# Side-chain replacements in a minibinder against a LytR/AlgR family response regulator

The target, from a Cytophagales LytR/AlgR family response regulator transcription factor, has the sequence: MQWLQAQSRNEDQRIALSTTQETRFVRTGEIVRCESANNYTTFFLSDGTSLVVSKPIYEYDELLSGYGFLRCHQTHLVNKAFIKSWRKDYGDFLLLADGSQIPISRGKKEAVKKSLHP

The starting design, a helical minibinder of 83 residues, is: GEREEEEQEYIDDIRANAYLVALHLAAGRLDPNFVSYRRQAIEAARRVRGLPRAEEAKREARERLAEFRGRPELRELRRALDQ

The two are predicted to dock like this:
Amino acid sequence: MQWLQAQSRNEDQRIALSTTQETRFVRTGEIVRCESANNYTTFFLSDGTSLVVSKPIYEYDELLSGYGFLRCHQTHLVNKAFIKSWRKDYGDFLLLADGSQIPISRGKKEAVKKSLHP
Amino acid sequence: GEREEEEQEYIDDIRANAYLVALHLAAGRLDPNFVSYRRQAIEAARRVRGLPRAEEAKREARERLAEFRGRPELRELRRALDQ
């Protein structure tokens, strides 16, 4: 199955995430989303845990763009594999498998549409 | 240009994240997502401090959160919206 091969390749790629306690080697498929706060990036993992690194989110935007991640917002980078739906409540939101709702930047809406509906 | 687009994004973030904060408070859910929404609302408010065109969004956010005024979880966010 071509889909399974593509998914497996993405899940097998590892990146080094340096925290204050350790350097964790995390598979890209385990990352649900990244969130920026000041000059820190929080990685939310599929097991419900998170990691904080002292690097700006844009460094991971370039690193993760080839592994199915979508910069839907200046402070959010989302793994497309975890997107459940596009919600329209008080604005446009991506609902993720972990229950989080991630706003879509007004200026990125068309690019996000193209990425989700090629 | 790009500065105005960035500022508009923060203005939109104030509205969006205050909505999500209120939704979680009404449901009694102070989970990690609540913490994230609150943090993003605070950051957005700080990034547009002193920007006149952001004042409507801040007012709307304060009104949306008014029923939760006494909640200690909102102290920092309320302070940021008042600046």
């Amino acid at each position: 199955m071509q889909w399974l091969q593509a998914q497996s390749r993405n899940e097998d790629q590892r990146i080094a995430l340096s925290t204050t306690q350790e350097t964790r080697f995390v598979r890209t498929g385990e990352i649900v989303r990244c969130e920026s706060a000041n000059n820190y990036t929080t990685f939310f993992l599929s097991d419900g845990t998170s990691l904080v690194v002292s690097k700006p989110i844009y460094e991971y935007d370039e690193l993760l763009s080839g592994y199915g991640f979508l910069r839907c917002h200046q402070t959010h980078l989302v793994n497309k594999a975890f997107i459940k739906s596009w919600r329209k409540d008080y604005g446009d939101f991506l609902l993720l498998a972990d229950g989080s709702q991630i706003p879509i930047s007004r200026g990125k809406k068309e690019a996000v549409k193209k990425s989700l509906h090629p | 240009g790009e500065r105005e687009e960035e500022e508009q994004e923060y203005i939109d973030d104030i509205r969006a994240n205050a909505y999500l904060v209120a939704l979680h408070l009404a449901a009694g859910r102070l989970d990690p997502n609540f913490v994230s929404y609150r943090r993003q609302a605070i950051e957005a408010a700080r990034r547009v401090r002193g920007l006149p065109r952001a004042e409507e969004a801040k007012r709307e956010a304060r009104e949306r959160l008014a029923e939760f005024r006494g909640r200690p979880e909102l102290r920092e966010l309320r302070r940021a919206l008042d600046q």

The site is built mainly from target strands and loops. The binder's first helix runs from a polar patch formed by target His73, Gln74, Ser105 and Arg106 to the aromatic rings of target Tyr90 and Phe93. Its second helix meets target Glu35, Ala37, Thr75, His76, Ser100 and Gln101, while its third reaches target Tyr90.

All structures and outcomes described here are computed predictions, untested by experiment. Each step makes one or more replacements in the working design, the best sequence up to that point, and is judged against it.

## N33L and E60V

With N33L and E60V together, the binder is predicted to bind more weakly. In the starting design, Asn33 in helix 2 rests against target Ser100, and Glu60 in helix 3 hydrogen-bonds to target Tyr90. Both become hydrophobic, and valine cannot supply that bond. The variant cannot be placed reliably on the target, however, and neither replacement can be singled out. Both are discarded.

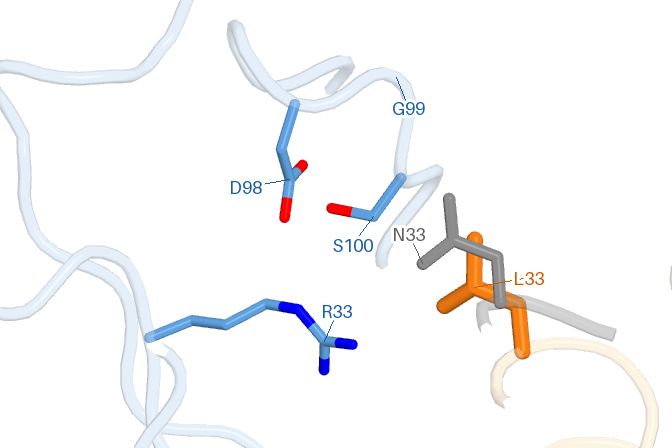
N33L near target Arg33, Asp98, Gly99 and Ser100, with the old side chain in gray, the new one in orange and target residues in blue. These views use one predicted model apiece and draw its polar contacts as dashes; the text goes by what most predictions agree on, which may be fewer bonds.

## A16E

A16E makes the modelled interaction much weaker and is rejected. Binder Ala16, in helix 1, sets its methyl group against target Phe93. No dependable arrangement emerges for the variant, but a larger, charged side chain is probably hard to accommodate against this nonpolar ring.

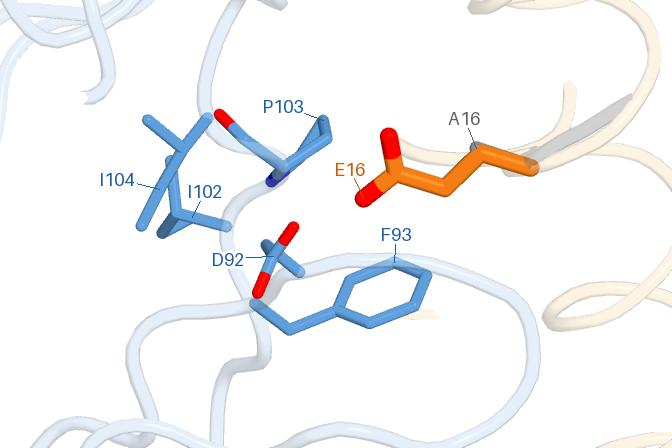
A16E, with the variant laid onto the earlier design's pose, near target Asp92, Phe93 and Pro103.

## D13E

The D13E variant is predicted to bind more weakly, so aspartate stays. Binder Asp13, in helix 1, lies against target His73 and hydrogen-bonds to it. Glutamate keeps the charge and adds a methylene group, which suggests that length matters here, although the variant's placement is too uncertain to show how.

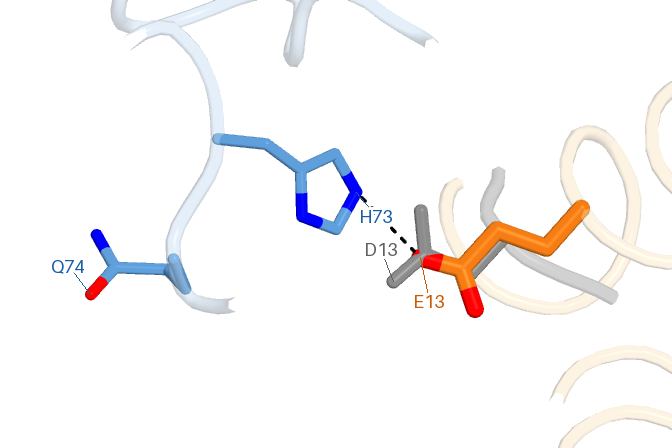
D13E beside target His73 and Gln74.

## D13E and Y19A

When D13E is combined with Y19A, the modelled interaction gets weaker. Besides altering the partner of target His73, this step removes the ring of binder Tyr19, which lies against target Asp89 and Tyr90 farther along helix 1. The new contacts cannot be read with confidence, and since D13E is unfavorable alone, the cost of Y19A is unknown. The starting design remains the working design.

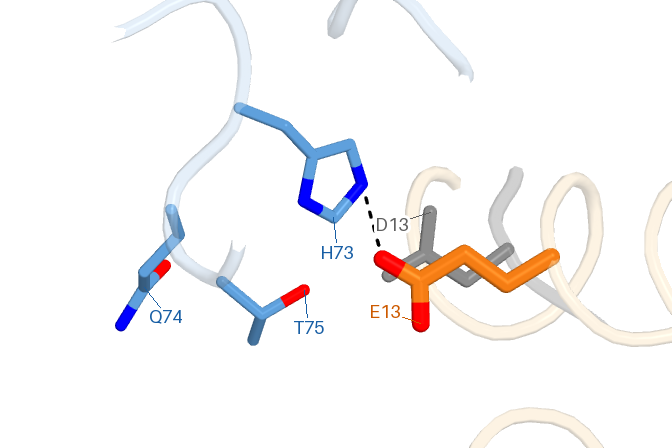
D13E, in the variant also carrying Y19A, near target His73, Gln74 and Thr75.

## D82R

D82R yields a binder predicted to bind more tightly, and it becomes the working design. The replacement reverses a charge in helix 4, where neither side chain makes lasting contact with the target. Elsewhere, binder Arg15 loses its contact with target Tyr90. The contacts do not explain the gain.

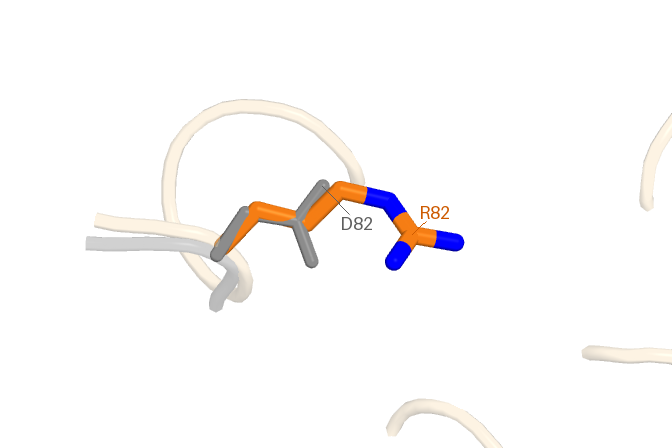
D82R, with no target residue close enough to be drawn.

## N33Q

After N33Q, the modelled interaction is much weaker. Glutamine preserves the amide of binder Asn33, which sits against target Ser100, but extends its reach, and the variant has no reliable position on the target. Together with the earlier leucine variant, this hints that the position suits a short, polar side chain. Asparagine is retained.

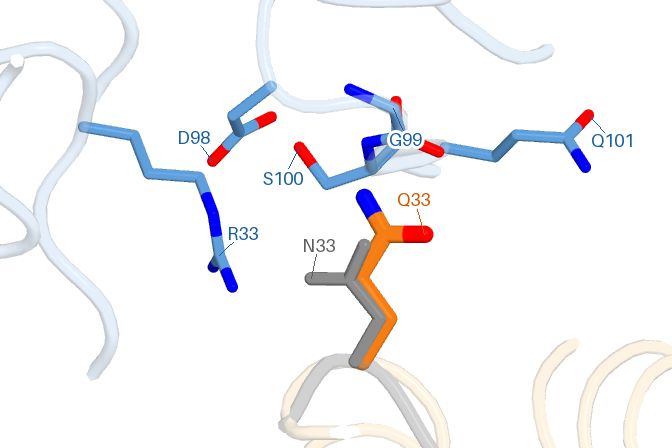
N33Q, with the variant laid onto the earlier design's pose, near target Arg33, Ser100 and Gln101.

## N17Y

N17Y strengthens the modelled interaction and is carried forward. Binder Asn17, in helix 1, has no consistent partner, whereas tyrosine hydrogen-bonds to target His76 and lies against target Pro103. It probably suits this spot because it offers both a broad ring for the nonpolar proline and a hydroxyl that reaches the histidine.

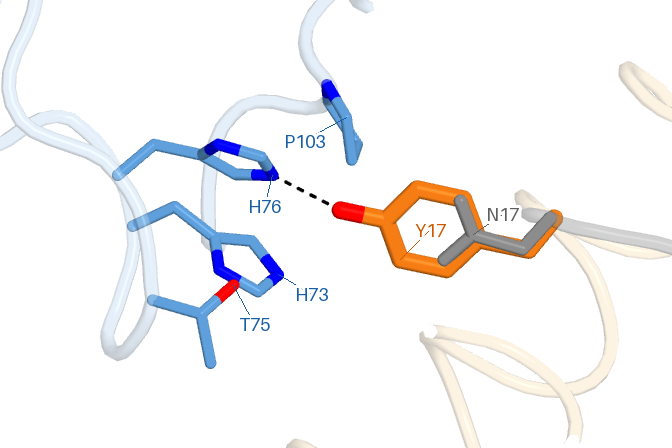
N17Y among target His73, Thr75, His76 and Pro103.

## L23K and P32Q

The design carrying L23K and P32Q is predicted to bind more tightly, and both replacements are kept. In helix 1, binder Leu23 only grazes target Gln101, and lysine makes similarly light contact with it and with target Asp89, whose charge it complements. In helix 2, binder Gln32 reaches target Phe44, where proline had no regular contact. Binder Arg15 also returns to target Tyr90. Added packing or favorable charge could account for the gain, but the step does not separate them.

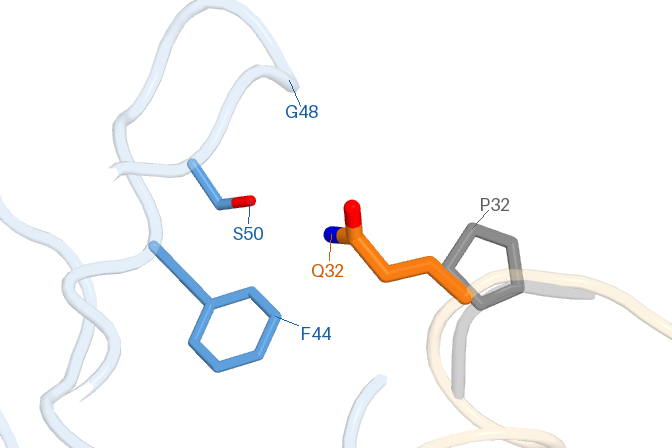
P32Q near target Phe44, Gly48 and Ser50.

## E56A

E56A leaves the modelled interaction essentially unchanged. Binder position 56, in helix 3, does not engage the target consistently as either glutamate or alanine, so its charge appears to matter little. The working design keeps Glu56.

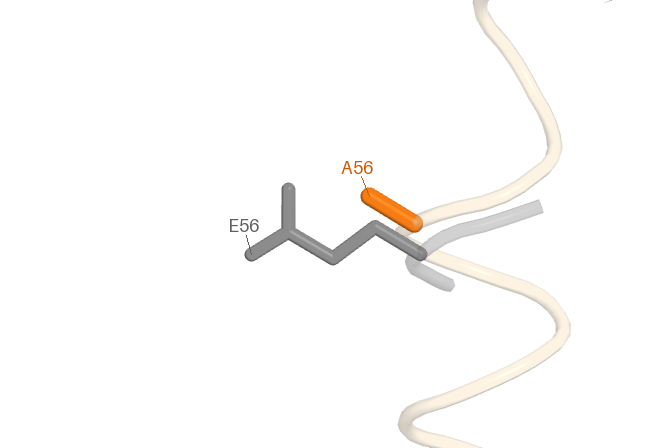
E56A, with no target residue near enough to appear.

## Q40Y and R64Y

Introducing Q40Y and R64Y gives a design predicted to bind much more weakly. Binder Gln40, in helix 2, hydrogen-bonds to target Glu35, Thr75 and the backbone of Ser36. Tyrosine keeps the bond to Glu35 and leans on target His76, but gives up the other bonds. Along the same helix, binder Gln32 leaves target Phe44, binder Ser36 loses its bond to target Glu35, and binder Arg39 comes away from target Ala37.

Binder position 64, in helix 3, only brushes target Tyr90 before and after. The pattern suggests that a bulky ring at position 40 unsettles helix 2, although a contribution from R64Y cannot be excluded. Neither is adopted.

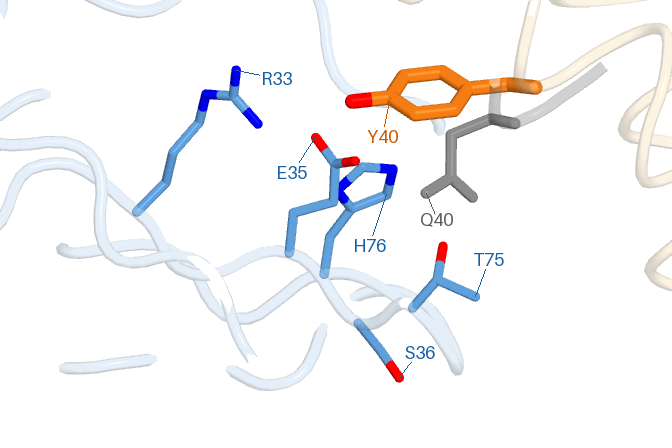
Q40Y near target Glu35, Ser36, Thr75 and His76.

## Y37L and R39Y

The modelled interaction gets weaker with Y37L and R39Y, and this helix 2 pair is dropped. Binder Tyr37 hydrogen-bonds to the backbone of target Gln101, a residue that leucine scarcely reaches. Tyrosine at binder position 39 stays against target Ala37 and bonds to target Asn38, but cannot reproduce arginine's salt bridge with target Glu35.

Elsewhere, binder Tyr17 and Asn33 gain hydrogen bonds to target Thr75 and Arg33, respectively, while binder Tyr10 leaves target Gln74 and binder Gln40 loses its bond to target Thr75. The new contacts apparently fail to make up for the old.

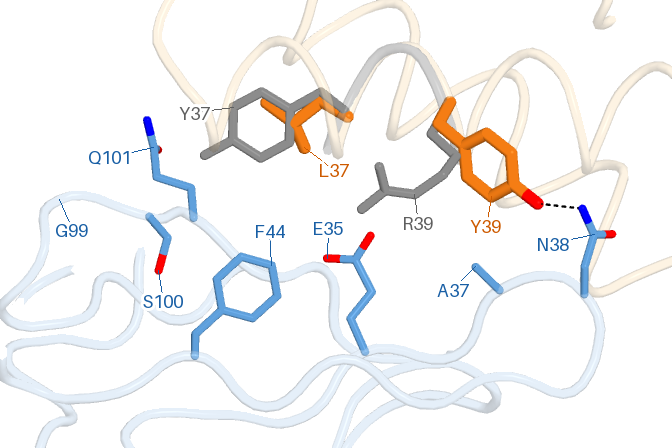
R39Y and Y37L with target Glu35, Ala37, Asn38 and Gln101.

## R39W

R39W alone produces a binder predicted to bind more weakly. Tryptophan makes only glancing contact with target Asn38, giving up both the salt bridge to target Glu35 and the packing against target Ala37. Both aromatic replacements at this position remove the charge pair, which supports the inference that a positive side chain is useful here. Binder Arg39 stays.

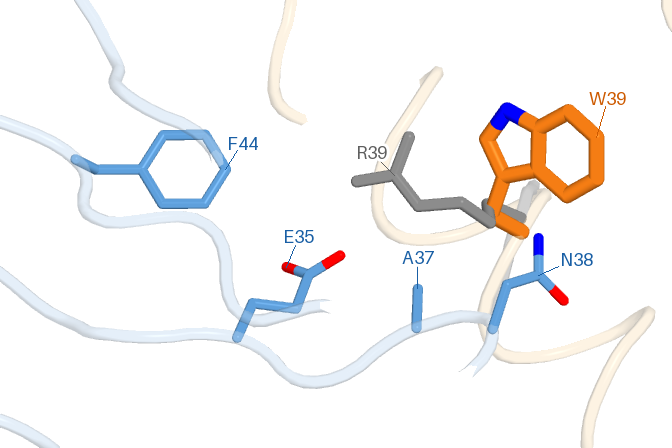
R39W near target Glu35, Ala37, Asn38 and Phe44.

## E9D and E43Q

With E9D and E43Q, predicted binding is about the same. In helix 1, the shorter binder Asp9 preserves glutamate's contact with target Gln74 and its hydrogen bond to target Ser105. In helix 2, binder Glu43 merely skims target Asn38, while glutamine bonds to that residue's backbone and rests on target Ala37. Either these contacts add little or the two replacements offset each other. Neither enters the working design.

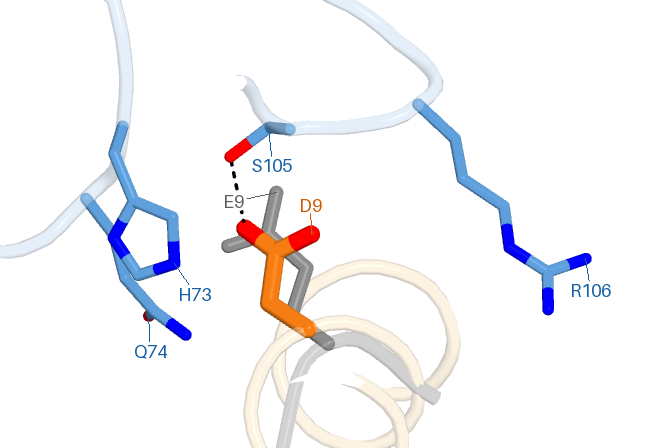
E9D beside target His73, Gln74, Ser105 and Arg106.

## D13S and E43M

D13S and E43M together make the modelled interaction stronger, and both are carried forward. Binder Ser13 keeps the hydrogen bond to target His73 with a smaller, neutral side chain. Binder Met43 exchanges glutamate's marginal contact with target Asn38 for packing against target Ala37 and Thr75, whose methyl groups plausibly suit a flexible, nonpolar partner. Binder Ala16 also gains contact with target Pro103. How the benefit divides between the replacements is unresolved.

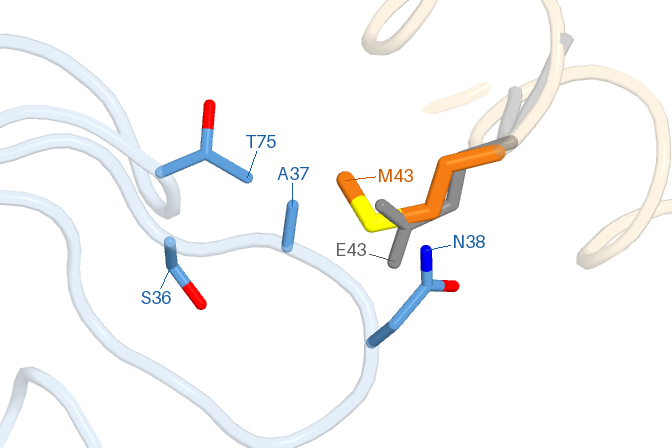
E43M near target Ser36, Ala37, Asn38 and Thr75.

## Y17A

The Y17A variant is predicted to bind more weakly and is set aside. Alanine loses tyrosine's hydrogen bond to target His76 and its contact with target Pro103, and binder Ala16 also leaves that proline. Binder Gln40 now touches target His76, apparently without compensating. The result agrees with the earlier gain from introducing tyrosine.

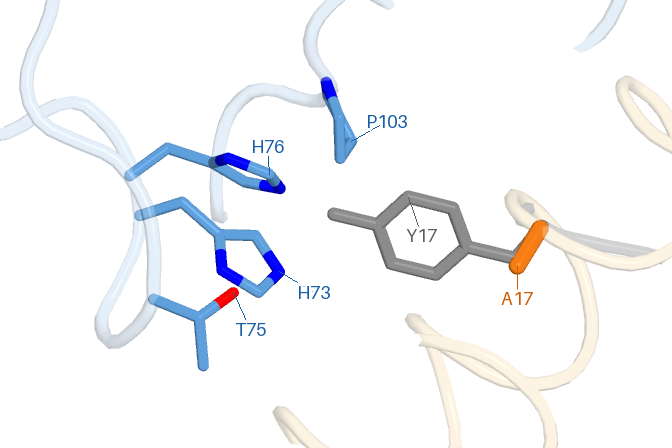
Y17A with target His73, Thr75, His76 and Pro103.

## S13H

S13H greatly weakens the modelled interaction, so serine is kept. Histidine retains the hydrogen bond to target His73 and adds packing against it. Binder Glu6 gains contact with target Gln74, and binder Tyr17 bonds to target His73, but binder Arg15 comes close to the likewise positive target Arg106. Repulsion may contribute, as may crowding at position 13, where the longer glutamate was also unfavorable. Extra contacts evidently need not improve a prediction.

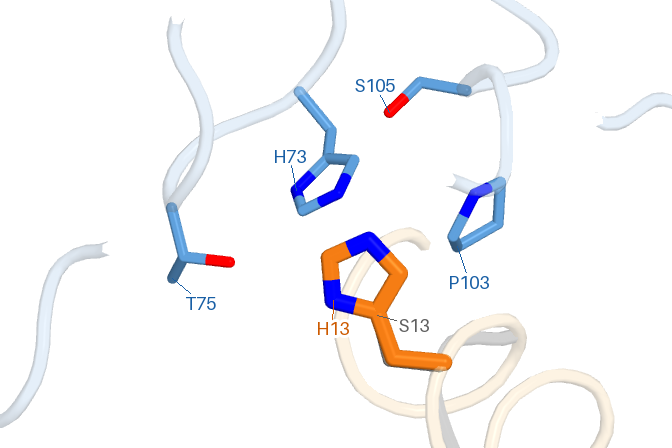
S13H near target His73, Thr75, Pro103 and Ser105.

## A16M and Y19R

A binder with A16M and Y19R is predicted to bind more weakly. Binder Met16 keeps alanine's contacts with target Phe93 and Pro103 and extends to target Gln101. Binder Tyr19 lies across target Asp89, Tyr90 and Phe93, of which arginine retains only Tyr90.

Along helix 1, binder Arg15 leaves target Tyr90, binder Leu20 leaves target Phe93, and binder Lys23 loses the salt bridge it now makes with target Asp89 in the working design. Extra bulk at position 16, loss of the ring at 19, or both may disturb this face. Neither replacement is kept.

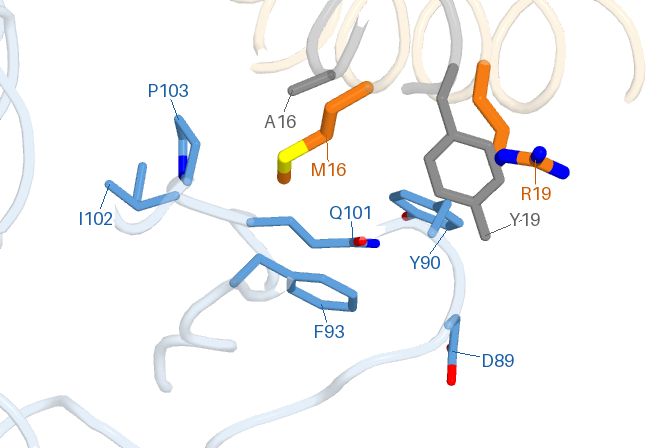
A16M and Y19R with target Asp89, Tyr90, Phe93, Gln101 and Pro103.

## Y17L

With Y17L, the modelled interaction becomes much weaker, and tyrosine is retained. Leucine has neither a hydroxyl for target His76 nor a flat ring for target Pro103, so hydrophobicity alone seems insufficient. The variant's placement is uncertain, leaving the size of the loss unexplained.

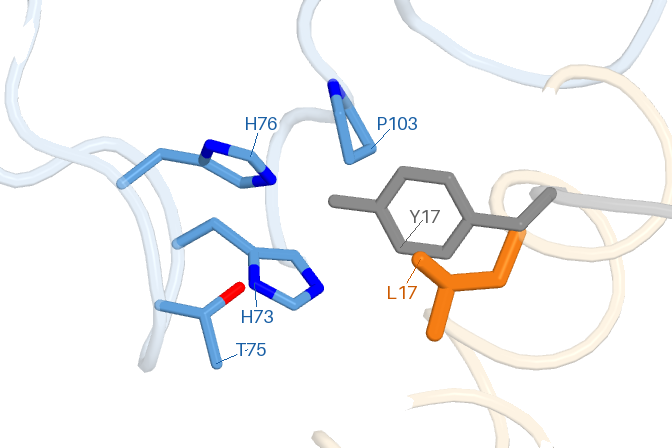
Y17L near target His73, Thr75, His76 and Pro103.

## The final design: D13S, N17Y, L23K, P32Q, E43M and D82R

The best design overall carries these six replacements. It is predicted to bind much more tightly than the starting design, and its interface is modelled with confidence.

Its sequence is: GEREEEEQEYIDSIRAYAYLVAKHLAAGRLDQNFVSYRRQAIMAARRVRGLPRAEEAKREARERLAEFRGRPELRELRRALRQ

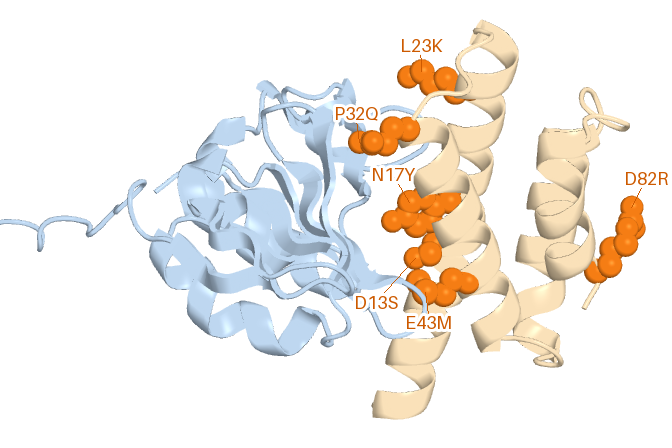
The whole final complex, with the target in pale blue, the binder in pale orange and the side chains that differ from the start as orange spheres.

## What the target wants from a binder

On binder helix 1, the predictions favor small residues beside aromatic ones. Position 13 suits a short hydrogen-bonding side chain for target His73, and position 16 suits alanine against target Phe93 and Pro103. Tyrosine at 17, spanning target His76 and Pro103, has the most direct support. Binder Tyr19, Leu20 and Lys23 complete this face around target Asp89, Tyr90 and Phe93, although their individual contributions are not isolated.

On binder helix 2, the predictions favor Asn33 beside target Ser100, and a positive Arg39 and hydrogen-bonding Gln40 around target Glu35. They also favor binder Tyr37 at the backbone of target Gln101, binder Gln32 at target Phe44 and binder Met43 over target Ala37 and Thr75. The evidence for positions 32, 37, 40 and 43 comes only from paired replacements. Binder Arg82 is favored without an evident contact.

The predictions argue against larger side chains at binder positions 13, 16 and 33, even in replacements as conservative as D13E or N33Q. They also disfavor alanine or leucine at 17, and designs in which aromatic rings at 39 or 40 interrupt the polar contacts around target Glu35.